The starting design is an antibody Fv that sits against the strands and neighbouring loops of bacterial ribosomal protein uL18. All structures and binding outcomes here are computed, not measured in the lab.

Target: MATARDRKRKKIRAKISGTSTRPRLSVFKSNTAIYAQLIDDEKASTLVSASGSDAGKVGQEIAKKAIAKKINKIVFDRGGYIYTGKILALAEGARKAGLKF

Starting design: VH: QVQLQQWGAGLLKPSETLSLTCAVYGGSRGIIVISWIRQPPGKGLEWIGEIFNNGFPTYNPSLKSRVTISVDTSKNQFSLKLSSVTAADTAVYYCARLSKDGNGTFWENWGQGTLVTVSS VL: DVVMTQSPLSLPVTPGEPASISCRSSQSLLGEDGYYSLDWYLQKPGQSPQLLIYLVSNRASGVPDRFSGSGSGTDFTLKISRVEAEDVGVYYCMQGVGGQYTFGQGTKVEIK

A model of the two together, with the target as the first chain:
Amino acid sequence: MATARDRKRKKIRAKISGTSTRPRLSVFKSNTAIYAQLIDDEKASTLVSASGSDAGKVGQEIAKKAIAKKINKIVFDRGGYIYTGKILALAEGARKAGLKF
Amino acid sequence: QVQLQQWGAGLLKPSETLSLTCAVYGGSRGIIVISWIRQPPGKGLEWIGEIFNNGFPTYNPSLKSRVTISVDTSKNQFSLKLSSVTAADTAVYYCARLSKDGNGTFWENWGQGTLVTVSS
Amino acid sequence: DVVMTQSPLSLPVTPGEPASISCRSSQSLLGEDGYYSLDWYLQKPGQSPQLLIYLVSNRASGVPDRFSGSGSGTDFTLKISRVEAEDVGVYYCMQGVGGQYTFGQGTKVEIK
């Protein structure tokens, strides 16, 4: 059975869902890099992804890839992270490059 | 519940390429980050690198020239290759999944370990 | 590179008594987000490592409250308030600052 932490994570994700036209921007921060993907939860598929050490550039890159696929609206899933630091930088990079959320 | 299973050849000759696979079962959809970590017999732990399940690896600088970490995204199977092995590469090799809680990032799930011995 | 130094390297203990393990880093472990990136792992005999403590003082799920972590800057401590026989194994501190992960040498805890 999942731990209490795992249950909390599942609960958060259940409230946030993406589609092919408004996918979910999912982020993960490790100590070496920040990872991002746009997910269509209805099809259980990843539409685009980006990663790197510079969160602002990762945000710009994923936005550029999304726009190339005619996606400009997304649902941002902070994944339980506090909206500061690298998470904020990624989100601002994506917005500056044209994603709406 | 997340489980990691590893396999690969355990006995190598010098100059061969180490090749191990880690399969991830269960757990959450979305981002999966797998690290490879090794432990020489009777010694401590050394991080080798990590990979995002859509194919973006990062590596320990000390091993970067010899290491390739990759993923088969359709099967959630993650591979470690280490070229030009020597006796110094003899170790138990682990795969481990990174998880998070708040701003904490840590290896929550570990594979069973695979002893790789490089003959002298 | 960040060098992680544990002491003692060997810690024989008597069940029921407290134990303390020190971990020092060659530089501050304070990350850009204001958190110290210092974790503790336990490797019991014949097993894979398991998480005990993350971000200095947060116990992982299922970890008994006899385990506690503290510290700041470059000096960190893991304490076991009352050692039990199941606590034997090798304890590692680990830092995640500077774009890679580095472990201490390990502290072997064993019953006297």

H: and L: mark the binder's heavy and light chains, each numbered sequentially; unprefixed residues belong to the target. H:Ile31, H:Val33, H:Leu98 and H:Lys100 gather around Phe28, while H:Phe52 lies against Tyr35. H:Glu50 hydrogen-bonds to Ser30, Thr32 and Tyr35, and L:Tyr101 rests on Asn31 and Thr32.

## Variant 1

Problem: Is changing H:phenylalanine 52 to tyrosine, H:lysine 100 to alanine and H:aspartate 101 to arginine a predicted upgrade or downgrade for binding?

Solution: Neither; the start remains the working design. H:Tyr52 adds contact with Ser51, H:Ala100 loses the lysine's hydrogen bond to the Gly79 backbone, and H:Arg101 gives up a faint contact with Arg5. Gains and losses may cancel.

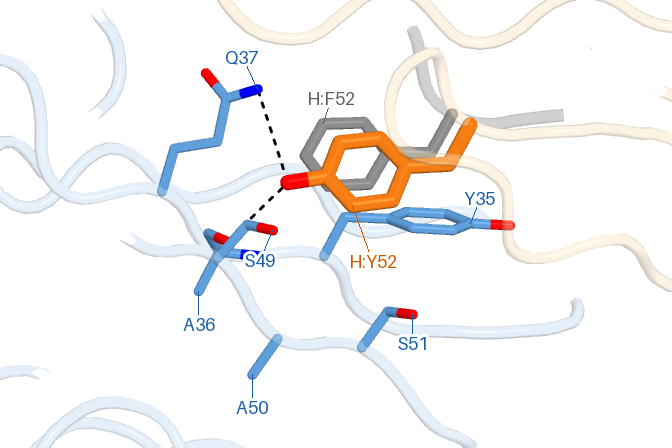
H:phenylalanine 52 to tyrosine near Tyr35, Gln37 and Ser51, with the old side chain gray, the new orange and target residues blue. Throughout, dashed lines are the polar contacts of just the one model drawn; the discussion ignores those that don't recur across predictions.

## Variant 2

Problem: What would you expect L:glycine 96 to methionine to do to binding strength?

Solution: It is expected to strengthen it, and is kept. In CDR-L3, glycine only grazes Asn31; methionine packs against it and forms a hydrogen bond through its own backbone. The pose also shifts, bringing H:Phe52 against Ser30, Ala33 and Ile34, so the benefit may not be purely local.

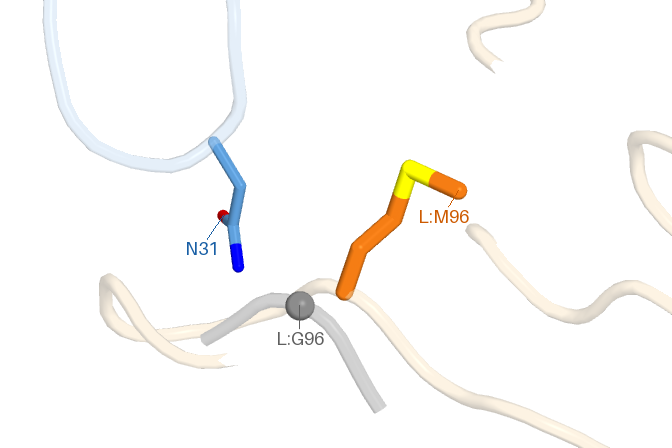
L:glycine 96 to methionine beside Asn31.

## Variant 3

Problem: Are H:arginine 29 to phenylalanine and H:lysine 100 to histidine together predicted to strengthen or weaken binding?

Solution: They are predicted to strengthen it, and both carry forward. In CDR-H1, arginine meets only Ala44, whereas H:Phe29 covers Ile39, Ala44 and Ser45. H:His100 preserves the contacts with Phe28, Tyr81 and Gly79. A ring plausibly suits the largely nonpolar Ile39 patch, but neither change is tested alone.

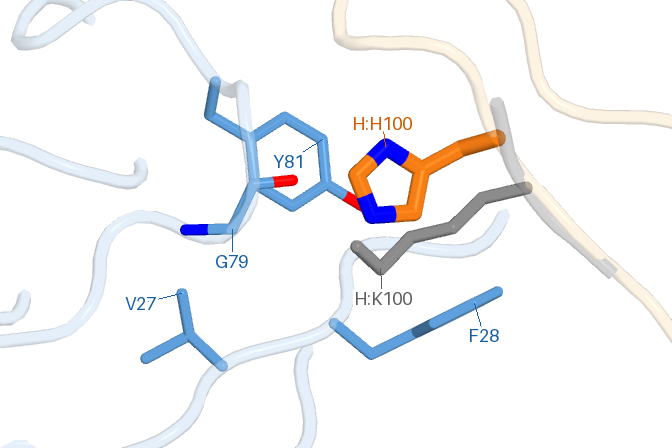
H:lysine 100 to histidine beside Phe28, Gly79 and Tyr81.

## Variant 4

Problem: Does L:alanine 60 to phenylalanine give better predicted affinity than the working design has?

Solution: No, about equal, so it is set aside. Neither side chain at this CDR-L2 position makes lasting contact with the target.

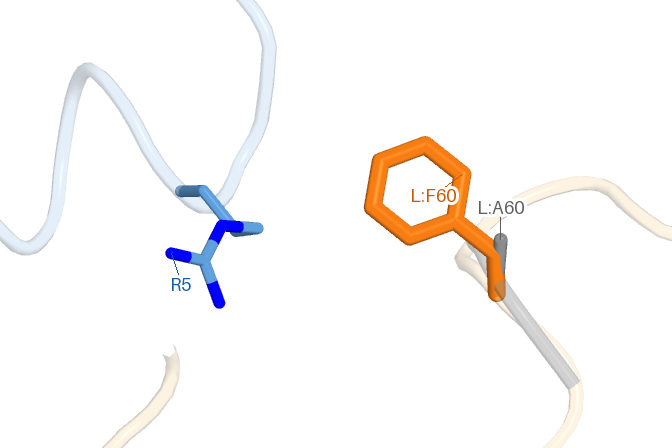
L:alanine 60 to phenylalanine with Arg5, the old binder overlaid on the new pose.

## Variant 5

Problem: Does H:threonine 105 to glycine help or harm modelled binding?

Solution: It harms it, so threonine stays. This CDR-H3 residue hydrogen-bonds to the Lys29 backbone, while glycine makes no stable contact. The loop probably loses an anchor.

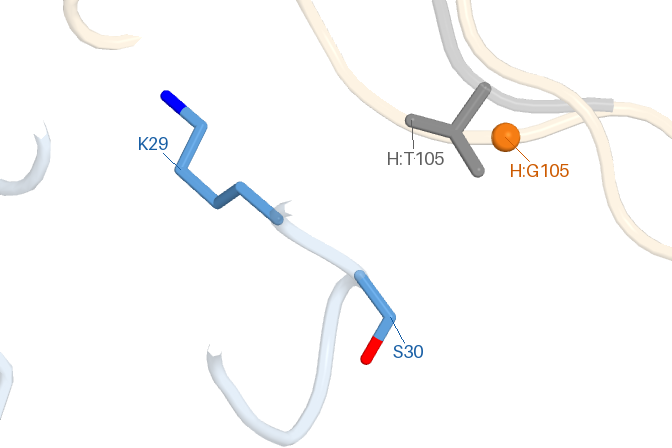
H:threonine 105 to glycine near Lys29 and Ser30.

## Variant 6

Problem: Would H:phenylalanine 29 to methionine, H:phenylalanine 56 to valine and L:valine 97 to tyrosine leave predicted binding unaffected?

Solution: No, it drops sharply, and all are discarded. H:Met29 loses Ile39. H:Val56 merely brushes Ser51, where the ring covers Ala33, Tyr35, Ser51 and Gly52. L:Tyr97, like valine, hardly meets Asn31. Lost aromatic packing is a likely cause, though the changes cannot be separated.

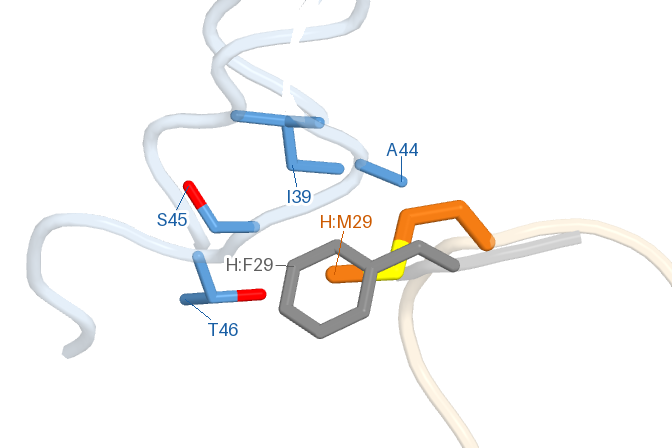
H:phenylalanine 29 to methionine beside Ile39, Ala44 and Ser45.

## Variant 7

Problem: Is changing H:phenylalanine 29 to tyrosine, H:histidine 100 to glutamate and L:methionine 96 to glycine an upgrade or a downgrade?

Solution: A predicted downgrade, so the working design stands. H:Tyr29 gains hydrogen bonds to Arg13 and Asp41 but leaves Ser45. H:Glu100 loses the Gly79 bond, and L:Gly96 keeps its backbone bond to Asn31 without the packing. The new bonds apparently fail to offset the losses.

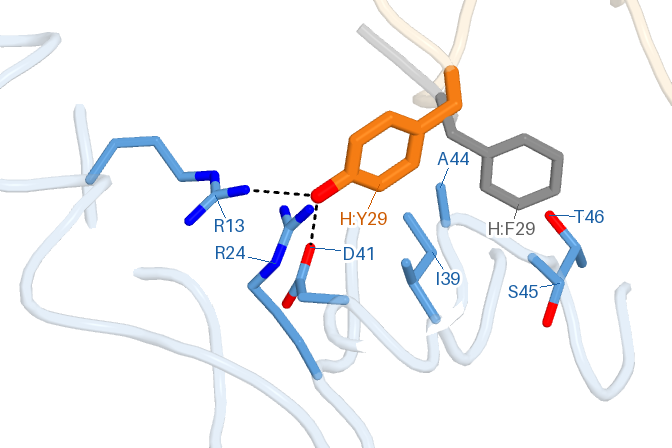
H:phenylalanine 29 to tyrosine among Arg13, Ile39, Asp41 and Ala44.

## Variant 8

Problem: What would you expect from H:isoleucine 34 to valine, H:threonine 105 to asparagine and L:alanine 60 to phenylalanine?

Solution: Stronger predicted binding; all three join the working design. H:Asn105 keeps the Lys29 backbone bond and adds one to Asn31, as suits an amide that can both donate and accept. The other two positions make no lasting target contact before or after. Asparagine is thus a plausible contributor, though not isolated.

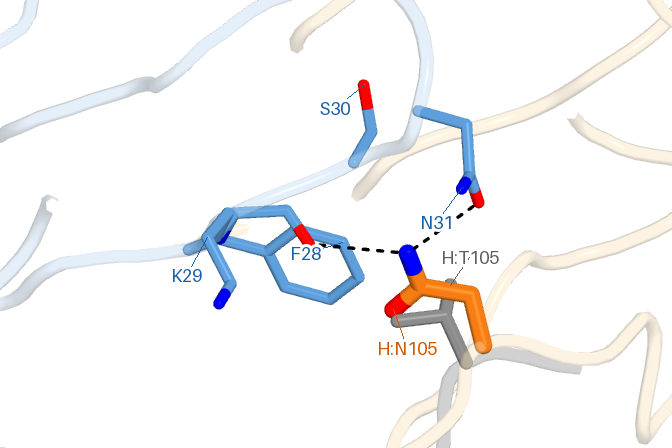
H:threonine 105 to asparagine beside Lys29 and Asn31.

## Variant 9

Problem: Is H:tryptophan 107 to phenylalanine predicted to strengthen or weaken binding?

Solution: It is predicted to strengthen it, and is adopted. Neither ring at this CDR-H3 position holds contact with the target, and elsewhere H:Phe52 leaves Ser49. The contacts do not explain the gain.

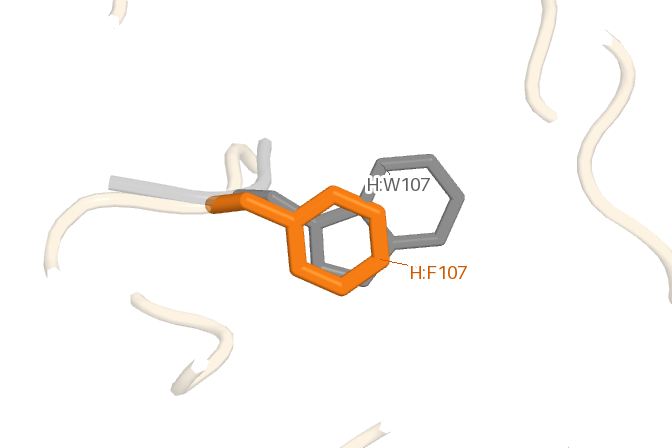
H:tryptophan 107 to phenylalanine, with no target residue near enough to draw.

## Variant 10

Problem: Does H:glycine 102 to glutamine give better affinity than the working design has?

Solution: No, predicted affinity is far poorer, and glycine stays. Both residues only skim Gly80 and Tyr81. Elsewhere, contacts form with Ile82, but H:Ile31 leaves Ala36 and H:Asn54 loses its Gln37 bond. CDR-H3 may need glycine's backbone freedom.

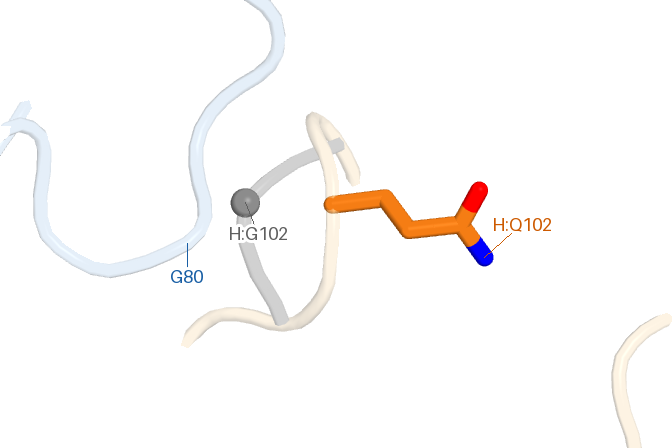
H:glycine 102 to glutamine near Gly80, the old binder overlaid on the new pose.

## Variant 11

Problem: Does H:serine 99 to asparagine help or harm binding?

Solution: It greatly harms modelled binding and is dropped. Either residue barely reaches Phe28, yet the binder loses contacts with Ala36, Thr32 and Gln37 elsewhere. The larger side chain may disturb how the loops sit.

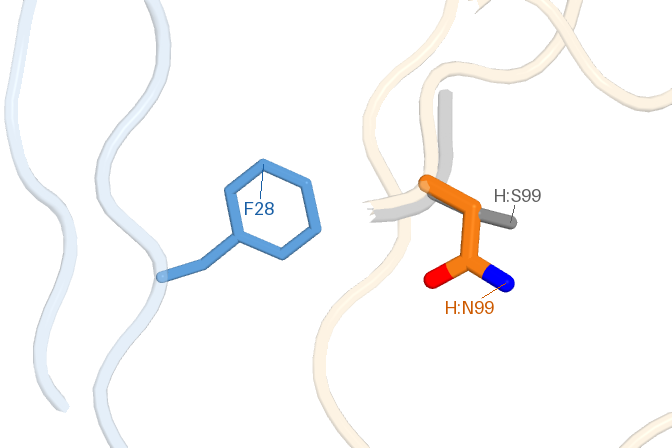
H:serine 99 to asparagine near Phe28.

## Variant 12

Problem: Would H:glycine 30 to serine, H:phenylalanine 52 to tyrosine and H:threonine 58 to glutamine leave binding unaffected?

Solution: No, predicted binding falls steeply; none is kept. H:Ser30 bonds to Ser26, where glycine only brushes Gln37 and Ile39. H:Tyr52 retains Tyr35 and Ser51, and H:Gln58 reaches Ala33 as well as Thr32. However, H:Phe29 loses its entire patch, which may outweigh these additions.

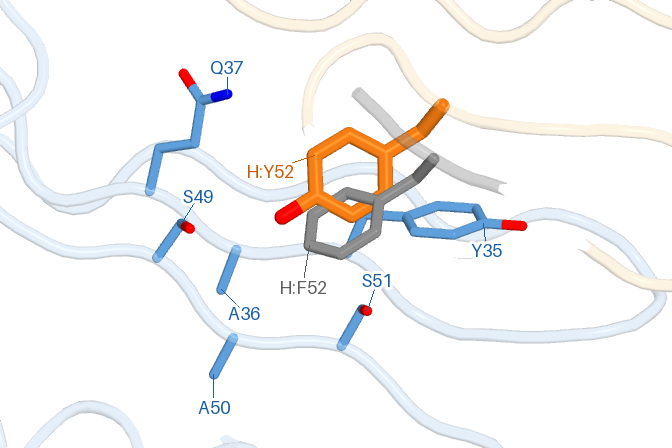
H:phenylalanine 52 to tyrosine beside Tyr35 and Ser51.

## Variant 13

Problem: For binding, is H:aspartate 101 to leucine an upgrade or a downgrade?

Solution: A predicted downgrade, so aspartate remains. Its faint contact with Gly80 disappears, and neighbouring H:His100 trades a hydrogen bond to Tyr81 for one to the Gly79 backbone. These shifts do not clearly explain the decline.

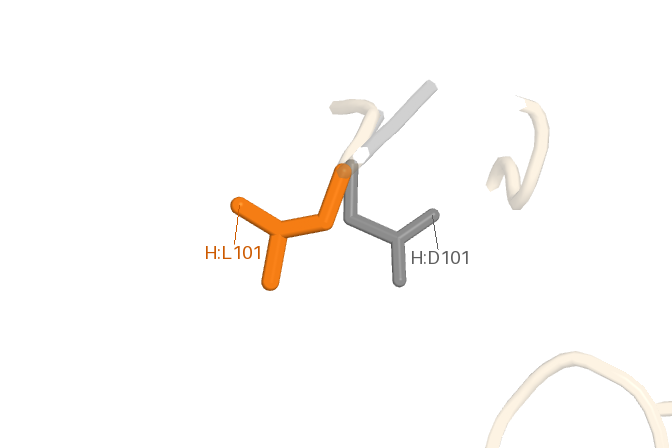
H:aspartate 101 to leucine, with no target residue close enough to show.

## Variant 14

Problem: What would you expect H:valine 33 to glutamine to do to binding?

Solution: It is expected to weaken it greatly, so valine stays. Valine packs against both Phe28 and Tyr35; glutamine keeps only Phe28, and H:Ile31 loses Ser26 and Ala36. A longer, polar side chain probably fits poorly against these two rings.

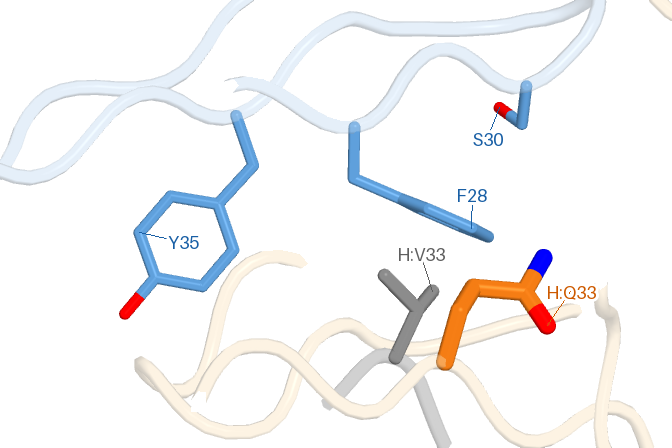
H:valine 33 to glutamine among Phe28, Ser30 and Tyr35.

## Variant 15

Problem: Is H:phenylalanine 52 to tryptophan predicted to strengthen or weaken binding?

Solution: It is predicted to weaken it, and is not kept. The larger CDR-H2 ring adds Ala36, Ser49, Ala50 and a hydrogen bond to Ser51. But H:Ile31 and H:Asn53 lose their bonds to Gln37, suggesting that the bulk displaces useful neighbours.

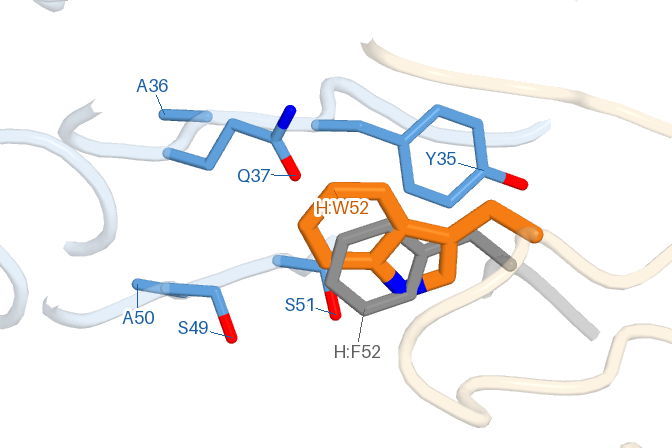
H:phenylalanine 52 to tryptophan beside Tyr35, Gln37, Ser49 and Ser51.

## Variant 16

Problem: Does H:leucine 98 to phenylalanine improve on the working design's affinity?

Solution: No, computed affinity is much poorer, and leucine stays. Both residues pack against Phe28 and Ser30. New hydrogen bonds appear elsewhere, but H:Ile31 leaves Ala36, H:Trp47 leaves Thr32 and H:Asn54 loses its Gln37 bond. The ring may be too bulky for this central site.

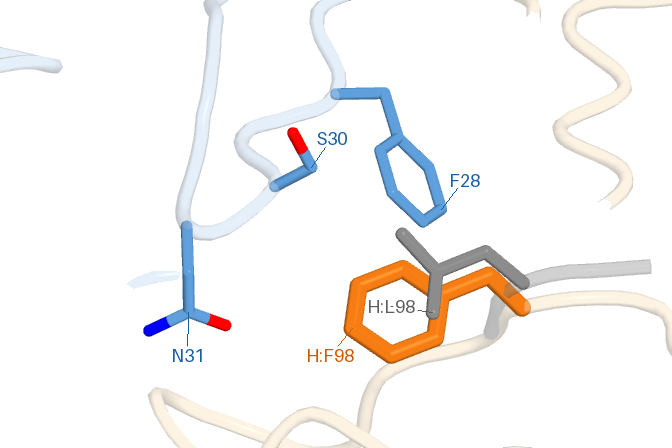
H:leucine 98 to phenylalanine beside Phe28, Ser30 and Asn31.

## The resulting design

Variant 9 is the best overall, with far better predicted binding than the start. It carries H:Phe29, H:Val34, H:His100, H:Asn105, H:Phe107, L:Phe60 and L:Met96.

Final design: VH: QVQLQQWGAGLLKPSETLSLTCAVYGGSFGIIVVSWIRQPPGKGLEWIGEIFNNGFPTYNPSLKSRVTISVDTSKNQFSLKLSSVTAADTAVYYCARLSHDGNGNFFENWGQGTLVTVSS VL: DVVMTQSPLSLPVTPGEPASISCRSSQSLLGEDGYYSLDWYLQKPGQSPQLLIYLVSNRFSGVPDRFSGSGSGTDFTLKISRVEAEDVGVYYCMQMVGGQYTFGQGTKVEIK

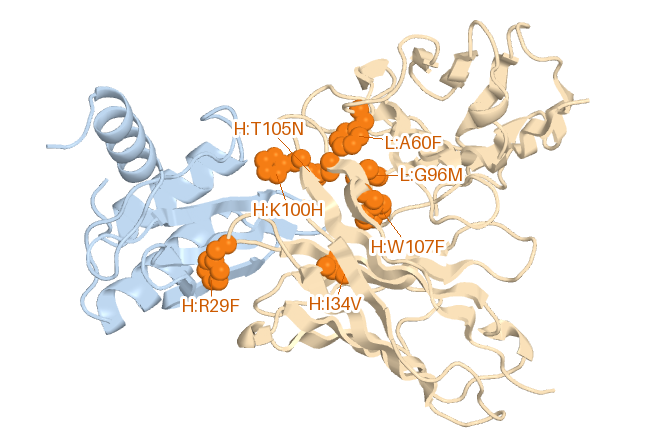
The final complex, with the target pale blue, the binder pale orange and side chains that differ from the start as orange spheres.

The predictions favor aliphatic side chains around the target's Phe28 and Tyr35, supplied by H:Ile31, H:Val33 and H:Leu98. They favor rings around that core: H:Phe29 on the Ile39 patch, H:Phe52 and H:Phe56 near Ser51, and H:His100 against Phe28 and Tyr81.

Polar partners complete the modelled interface. H:Glu50 bonds to Ser30, Thr32 and Tyr35, H:Asn53 and H:Asn54 to Gln37, and H:Asn105 to the Lys29 backbone and Asn31, where L:Met96 adds packing. Away from direct contact, H:Phe107 is preferred to tryptophan.

The predictions argue against enlarging H:Phe52, H:Leu98, H:Ser99 or H:Gly102, putting a long polar residue at H:Val33, swapping H:Asp101 for leucine, or stripping the side chain from H:105. They favor preserving the existing packing and the bonds to Gln37 over adding contacts at their expense.